# A nanobody against a bacterial YbaK-type domain

A glutamate on one of the target's helices sits beside a patch of valine and leucine, placing a negative charge at the edge of a hydrophobic surface. The target is a bacterial YbaK/aminoacyl-tRNA synthetase-associated domain-containing protein, and the binder is a nanobody. All structures and binding changes here come from a model's predictions, not from measurement.

Target: MSDHPVFDVLCDLLTTSGARFRVLEHPAEGKSDVIAAIRGTRPEQGAKAMLCTFKDGGGSTALAVIPGHLKIDFRKVADAVGRRKATLAPPDVAATVTRCVMGAVPPFVFDGNVTLVVDPALVERNDEIAFNAGRLDRSVVLDSADYVRIARPLLADITRPEAADGDALAG

Starting nanobody: QVQLQESGGGLVQPGGSLRLSCAASGDISSLYSVGWYRQSPGKQRELVATIMRDGGTKHVYSVKGRFTISRENAKNAWYLQMNSLKPEDTGVYYCHAYLLRRPASWGQGTQVTVSS

Computed backbone of the complex, before any changes:
Amino acid sequence: MSDHPVFDVLCDLLTTSGARFRVLEHPAEGKSDVIAAIRGTRPEQGAKAMLCTFKDGGGSTALAVIPGHLKIDFRKVADAVGRRKATLAPPDVAATVTRCVMGAVPPFVFDGNVTLVVDPALVERNDEIAFNAGRLDRSVVLDSADYVRIARPLLADITRPEAADGDALAG
Amino acid sequence: QVQLQESGGGLVQPGGSLRLSCAASGDISSLYSVGWYRQSPGKQRELVATIMRDGGTKHVYSVKGRFTISRENAKNAWYLQMNSLKPEDTGVYYCHAYLLRRPASWGQGTQVTVSS
């Protein structure tokens, strides 16, 4: 019996798909802003995965993936997948669907009832992405093009506008 | 470098139709997806529809059933057929290409205005 079936499945998938990736071992940490320093990666290359449910969906869900420094726009998530209203899935639903504890959800779906939607900024701005790989004490750093090739996400802008201070004049 | 050129925008009455075209030049062998985005006055640029390399399509909720994205492989061209147009569809429409291991590409945009 595997103690970490999601991690095992993910590593097997990446290996058999010929992905360029590495596994990092570290103290357990699920918070995206904290884990970037532990990994030695930029916050923006962190793949922050959040399971969403829909008011008009019959049990279907979406895994929304965004850069770690940005914030999700639930209206854009719902719109992108052709639904009316999205919210963050309740913790028990997220645990059941993803088989992961909070903070350990990788940006991959293994269930046909889950739509994977990824903000293009994650894979356009970064040559590699980093994420907790189904356990809080293991991260994967993965080539962004290999991620897109293997995970086959719907690419859609699903983030809130970056703060005005992201413009040079906003300070 | 992949270059994208949009065309087909214009002024149309509510209920009318337009067909937008996006033509690509350059090497698109690593293309993953093409998307149409629009920027309405006072709003951010938002996805409208996307088509994957394998032909799979998605349309956002507000245009579902009215707009159809398609591709023509022989011409390296993608289209957005827009039917039953509404004033809220007014905006600048951009073509976007995501390529594996190459910079993403954006067109310059084409204006669509829906008004009486």
């Amino acid at each position: 019996m595997s103690d970490h079936p999601v991690f095992d499945v993910l590593c097997d998938l990446l290996t058999t798909s010929g992905a360029r990736f590495r596994v990092l071992e570290h103290p357990a940490e699920g918070k995206s802003d904290v884990i970037a320093a532990i990994r030695g990666t930029r916050p923006e290359q962190g793949a922050k995965a959040m399971l969403c449910t829909f008011k008009d969906g019959g049990g279907s869900t979406a895994l929304a993936v965004i850069p770690g420094h940005l914030k999700i726009d639930f209206r854009k998530v719902a719109d992108a997948v052709g639904r009316r209203k999205a919210t963050l899935a309740p913790p028990d639903v997220a645990a059941t669907v993803t088989r992961c504890v909070m903070g350990a959800v990788p940006p991959f779906v293994f269930d046909g009832n889950v739509t994977l939607v990824v903000d293009p900024a994650l894979v356009e701005r970064n040559d590699e992405i980093a994420f907790n790989a189904g356990r809080l004490d293991r991260s994967v750093v993965l080539d962004s093009a290999d991620y897109v090739r293997i995970a086959r996400p719907l690419l859609a802008d699903i983030t809130r506008p970056e703060a005005a201070d992201g413009d040079a004049l906003a300070g | 470098q992949v270059q994208l050129q949009e065309s087909g925008g214009g002024l149309v009455q509510p209920g009318g139709s337009l067909r937008l075209s996006c033509a690509a030049s350059g090497d698109i062998s690593s293309l993953y997806s093409v998307g149409w985005y629009r920027q309405s006055p006072g709003k951010q640029r938002e996805l409208v529809a996307t088509i994957m390399r394998d032909g799979g399509t998605k349309h956002v909720y507000s245009v579902k059933g009215r707009f159809t994205i398609s591709r023509e492989n022989a011409k390296n061209a993608w289209y957005l057929q827009m039917n039953s147009l509404k004033p809220e569809d007014t905006g600048v429409y951009y073509c976007h290409a995501y390529l594996l291991r190459r910079p993403a590409s954006w067109g310059q945009g084409t204006q669509v205005t829906v008004s009486s």

Numbering is sequential along each chain, without an antibody scheme. The glutamate is target E124. Swapped residues always belong to the nanobody, and each variant is compared with the reference, the best design so far.

## Y32W/T50V/Y98P/L100K

In CDR1, Y32 rests on target V148, R152 and L155 and hydrogen-bonds to the P153 backbone. In CDR2, T50 grazes L154. In CDR3, Y98 covers V123, E124, V148 and L155, while L100 meets A145 and V148. Introduced together, these swaps are a large predicted setback for binding. No reliable pose emerges, perhaps because so much of the packing around V148 changes.

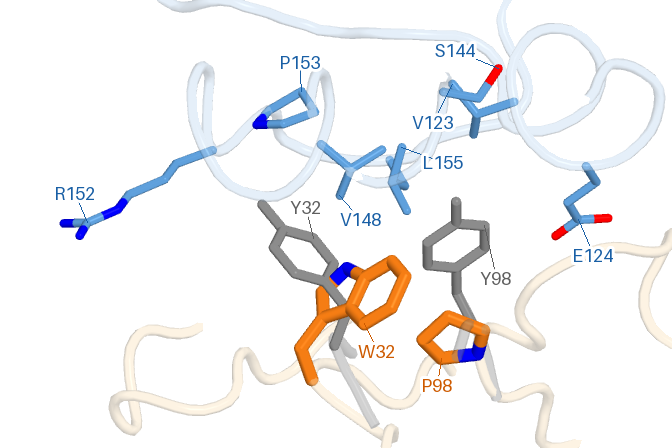
Y32W and Y98P overlaid on the reference pose near target E124, V148 and L155, with old side chains gray, new ones orange and target residues blue. Only one of the repeated predictions is pictured each time, with dashes for its possible hydrogen bonds; only those that persist from model to model count as bonds in the text.

## S33H/T50I/Y98F/A104G

S33 and T50 brush target L155 and L154, Y98 lies on the hydrophobic patch, and A104 in CDR3 touches E124. It seems from the model that this set is strongly unfavorable to binding. The nanobody cannot be placed with confidence, and no single swap can be blamed.

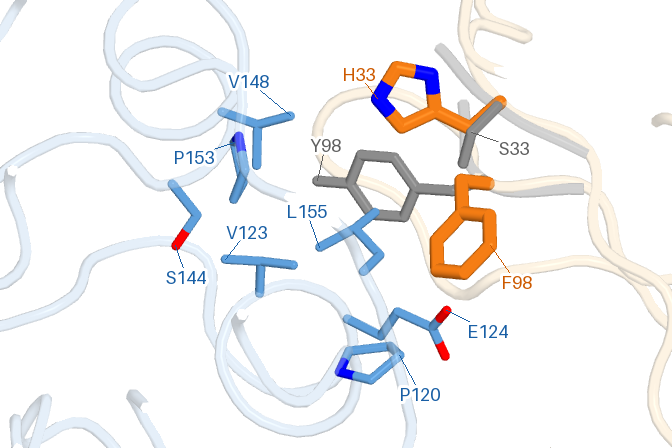
Y98F and S33H overlaid on the reference pose near target E124, P153 and L155.

## S33D

S33 makes only glancing contact with target L155. Probably, the model suggests, S33D leaves the nanobody binding far less tightly. The pose becomes uncertain. A carboxylate may be costly to shield from water beside a leucine.

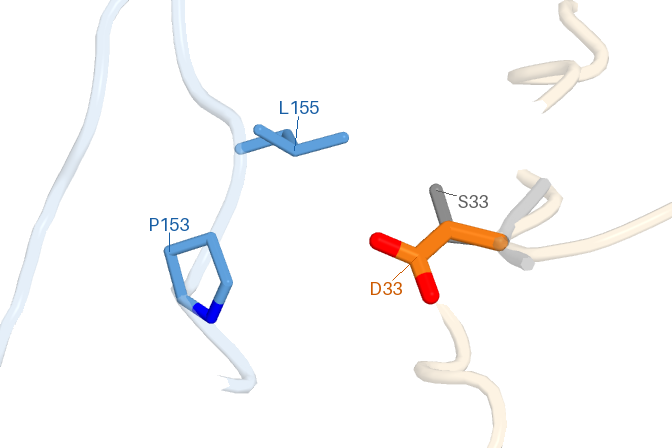
S33D overlaid on the reference pose near target P153 and L155.

## M52R/L99F

M52 in CDR2 leans on target L154, and L99 in CDR3 has no lasting partner. Set against the reference, the variant is predicted to bind tighter, and it becomes the new reference. R52 lies near the like-charged target R152, and F99 still has no partner, so these contacts do not explain the gain.

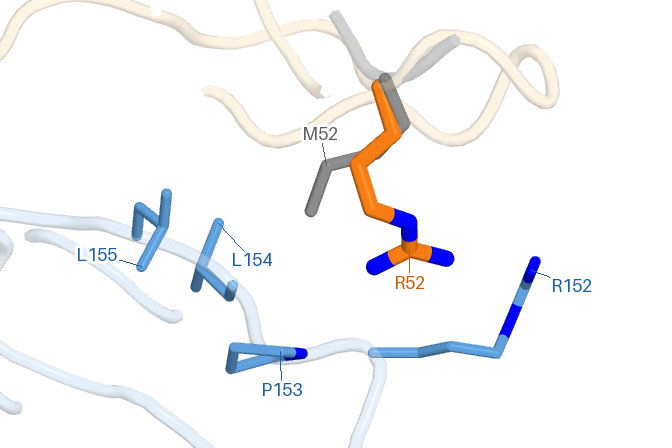
M52R beside target R152 and L154.

## S30D/F99L

Neither S30 in CDR1 nor F99 touches the target consistently. With both swapped, predicted binding is sharply down and no dependable pose remains. Contacts offer no explanation, although an effect on loop shape is possible.

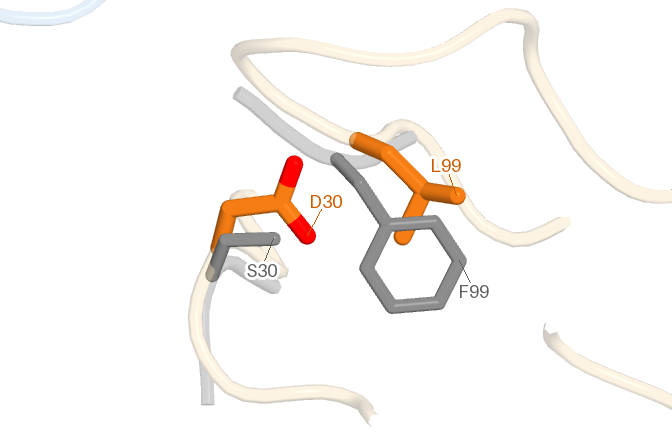
F99L and S30D overlaid on the reference pose, with no target residue close enough to draw.

## R52Y/D54N/Y98N/L100S

R52 sits near target R152, with which D54 in CDR2 forms a salt bridge. Y98 and L100 flank V148. In this nanobody, the swaps are a major computed setback. The binding mode is unresolved, plausibly because an anchoring charge is lost and small polar groups replace hydrophobic cover.

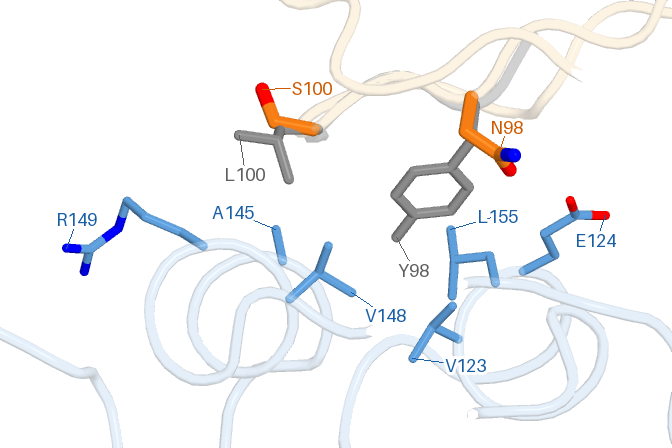
Y98N and L100S overlaid on the reference pose near target E124, V148 and R149.

## A104R

A104 rests against target E124. Placed in the reference, A104R appears highly unfavorable to predicted binding. R104 gains salt bridges to E124 and D157 and touches P120. However, framework Y61 loses its backbone-to-backbone hydrogen bond with target D79, and framework contacts with A156 and P161 disappear. The new ion pairs may come at the cost of the fit elsewhere.

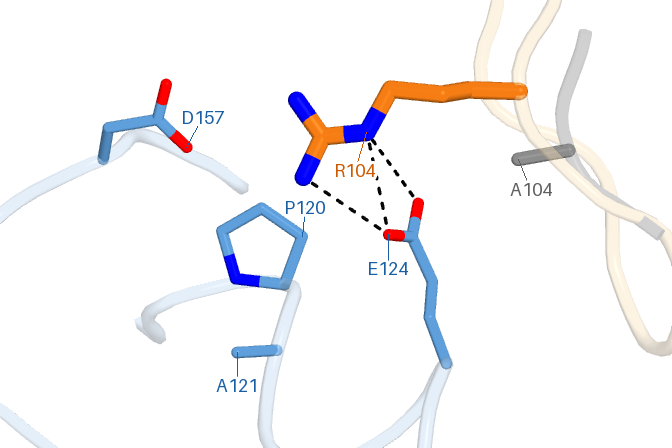
A104R beside target P120, E124 and D157.

## K58N

K58 in CDR2 lies against target L154. K58N probably tightens binding in the model, and it is carried forward. N58 keeps the L154 contact and adds a hydrogen bond to the backbone of target A80. A short, neutral amide seems to suit this helix end better than a long, flexible cation.

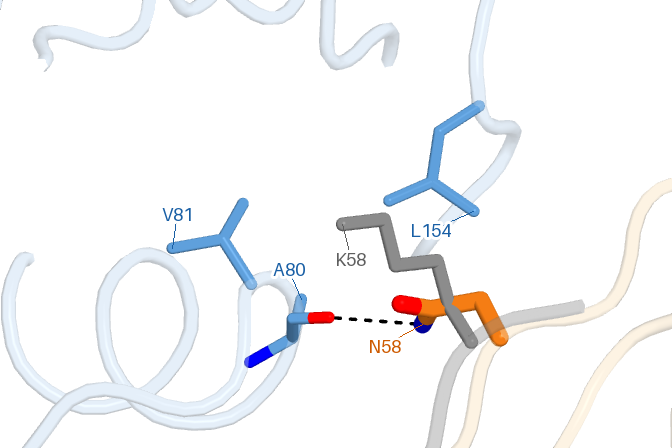
K58N beside target A80, V81 and L154.

## Y32W/Y98S/L100R/R101G

Y32, Y98 and L100 surround target V148, while R101 in CDR3 forms salt bridges with D143 and D146. Compared with the reference, the variant is expected to bind much more weakly. No trustworthy pose appears. Glycine cannot pair with the aspartates, and serine probably leaves the patch exposed.

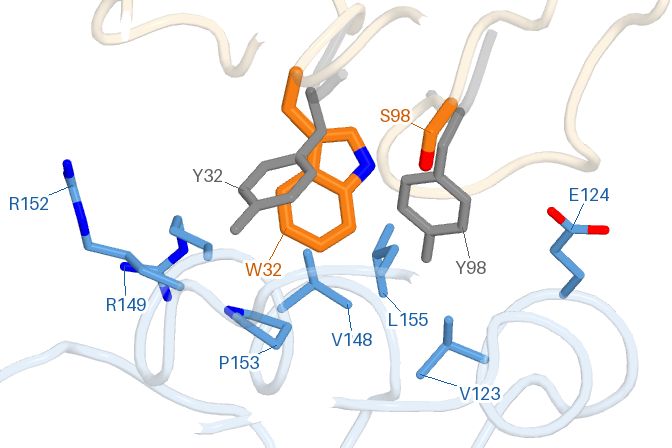
Y32W and Y98S overlaid on the reference pose near target V148, R152 and L155.

## Y32W/D54E/Y98R/R101Q

Y32 now hydrogen-bonds to the target backbone at R152 and P153. Y98 covers the patch, D54 pairs with R152, and R101 with the aspartates. With these swaps, computed binding is far down and the placement is uncertain. Neutralizing R101 and putting a charge on the patch may both contribute.

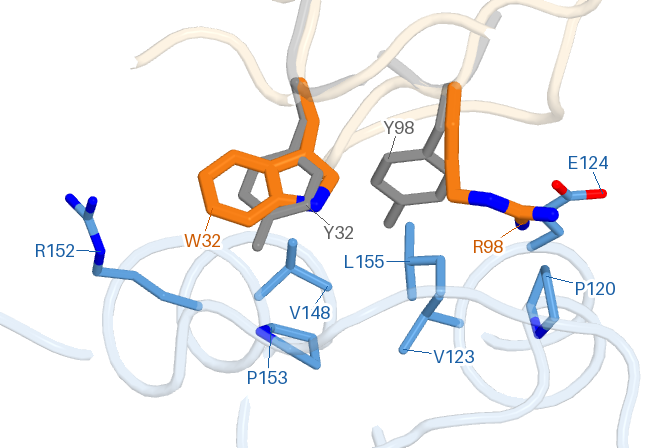
Y32W and Y98R overlaid on the reference pose near target V123, E124 and L155.

## Y32E/Y98K/R101K/A104R

The rings of Y32 and Y98 share target V148 and L155, R101 engages D143 and D146, and A104 meets E124. Introduced into the reference, this set is a severe predicted setback. The model finds no convincing complex, likely because charged chains replace both rings over nonpolar surface.

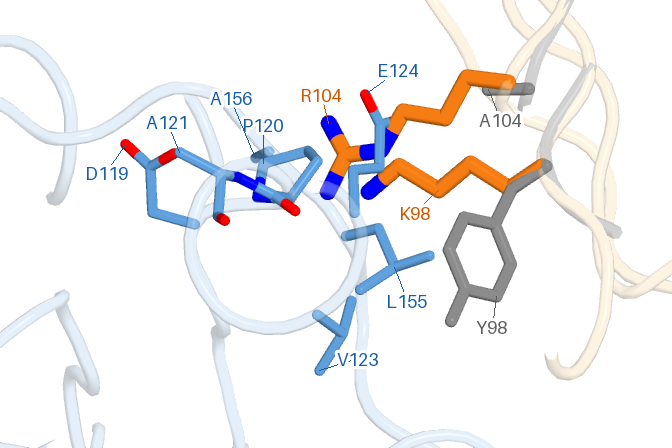
Y98K and A104R overlaid on the reference pose near target P120, E124 and L155.

## S33R/T50N

S33 skims target L155, and T50 skims L154 and L155. The pair seems deeply unfavorable to modelled binding, and the pose is unreliable. Every variant that alters either position fares badly, so these light contacts may leave little room for change.

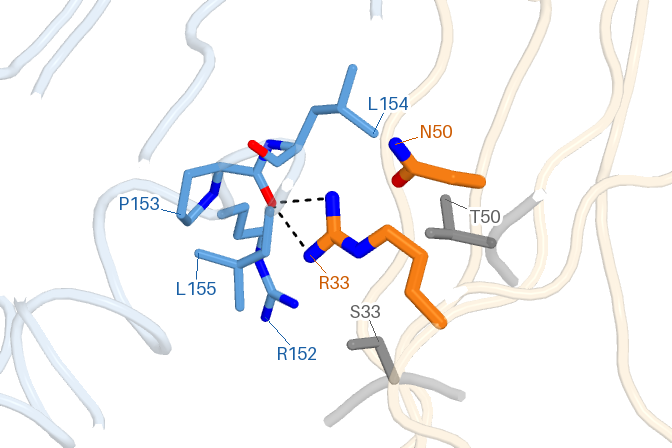
S33R and T50N near target L154 and L155.

## S30D/T57A/Y98F/A104R

S30 and CDR2's T57 have no regular partners, Y98 spans target V123, E124, V148 and L155, and A104 touches E124. These swaps probably leave the nanobody binding more tightly, according to the model, and all are kept.

F98 contacts just E124 and L155, R104 lies on P120 and forms a salt bridge with E124, and D30 and A57 remain free. Elsewhere, R52 settles against target R152, L100 against R149, and framework K64 against G82. S30D, Y98F and A104R each appeared in unsuccessful variants, so their value seems to depend on context. Perhaps losing the hydroxyl at 98 helps accommodate the arginine.

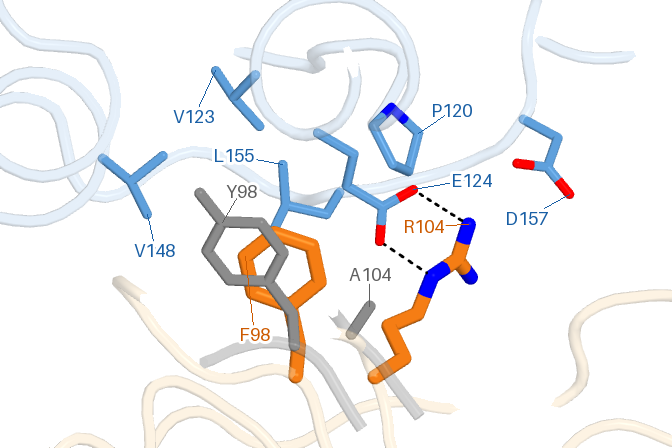
Y98F and A104R beside target P120, E124 and L155.

## Y32S/R52N/F98Y/L100M

Y32 and R52 both lean on target R152, F98 on E124 and L155, and L100 on V148 and R149. Against the reference, the variant is predicted to bind far more weakly and has no settled pose. Losing the Y32 ring is one plausible cause.

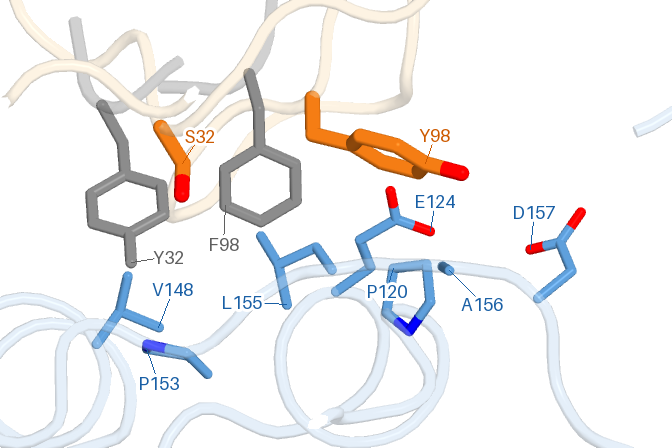
F98Y and Y32S near target E124, V148 and L155.

## R104L

R104 lies on target P120 and pairs with E124. With R104L, predicted binding is steeply down. Leucine still touches E124 but loses the salt bridge and P120, while R52 and K64 slip off target R152 and G82. Arginine's charge and reach evidently matter in this background.

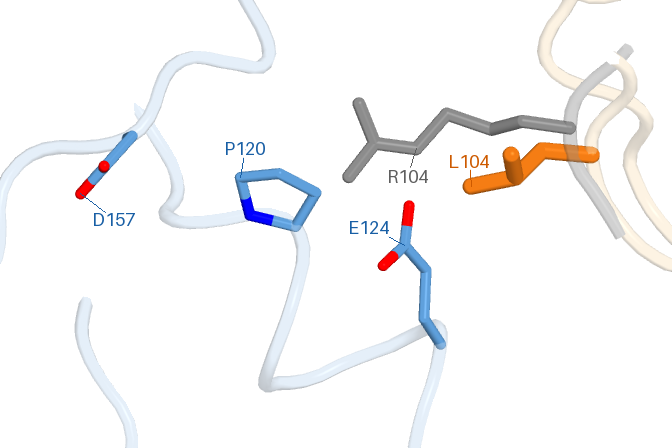
R104L beside target P120, E124 and D157.

## R52L/D54K/N58Q/R104T

R52 and D54 engage target R152, N58 bonds to the A80 backbone, and R104 pairs with E124. Together, the swaps are a large setback for computed binding, leaving no credible pose. Both salt bridges become impossible, and K54 may repel R152.

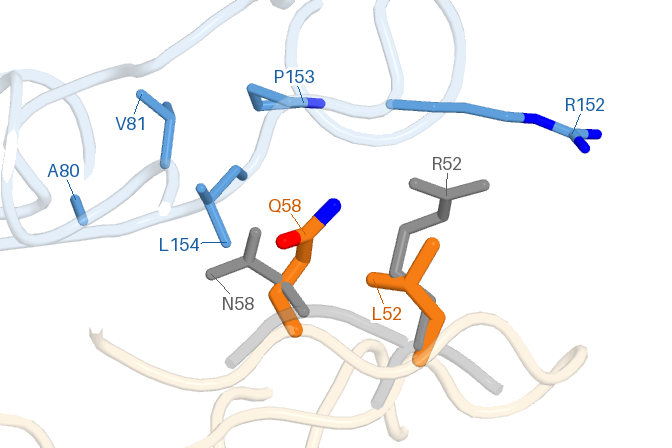
N58Q and R52L near target A80, R152 and L154.

## Y32A/R52Q/N58D/R104I

Y32 and R52 meet target R152, N58 reaches A80, and R104 holds E124. This set seems very unfavorable to predicted binding, and the orientation is undetermined. Likely costs include the missing ring, the lost ion pair and an aspartate that cannot donate a side-chain hydrogen bond.

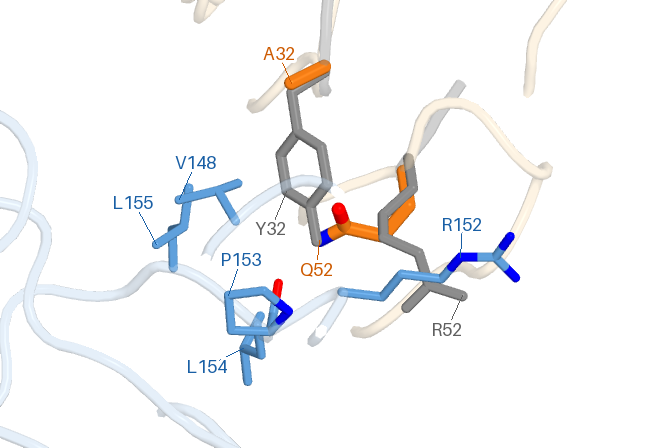
Y32A and R52Q overlaid on the reference pose near target V148, R152 and L155.

## What the target asks of a binder

The best design carries S30D/M52R/T57A/K58N/Y98F/L99F/A104R. It is predicted to bind far better than the start, with a confidently modelled interface.

Final nanobody: QVQLQESGGGLVQPGGSLRLSCAASGDISDLYSVGWYRQSPGKQRELVATIRRDGGANHVYSVKGRFTISRENAKNAWYLQMNSLKPEDTGVYYCHAFFLRRPRSWGQGTQVTVSS

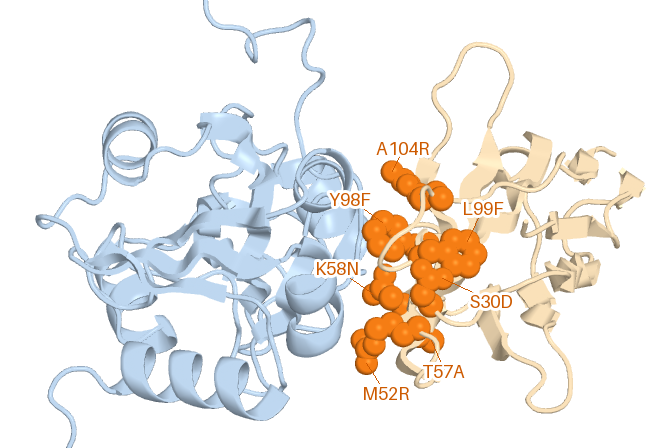
The final complex, with the target pale blue, the nanobody pale orange and changed side chains as orange spheres.

The predictions favor aromatic rings at nanobody positions 32 and 98 and leucine at 100, covering target V148 and L155. Around this core they favor complementary charges: D54 for target R152, R101 for D143 and D146, and R104 for E124. The last helps only alongside other swaps, including Y98F. N58 supplies a hydrogen bond to the target backbone, while framework V60, Y61 and K64 hold the stretch from target D79 to R84. R52 and F99 are favored as a pair, for unclear reasons.

The predictions discourage charged or small polar replacements for the rings, changes at S33 or T50, and new salt bridges that disturb the framework's hold. Apart from positions 33, 58 and 104, these preferences rest on grouped swaps and modelled contacts, so they are less certain residue by residue.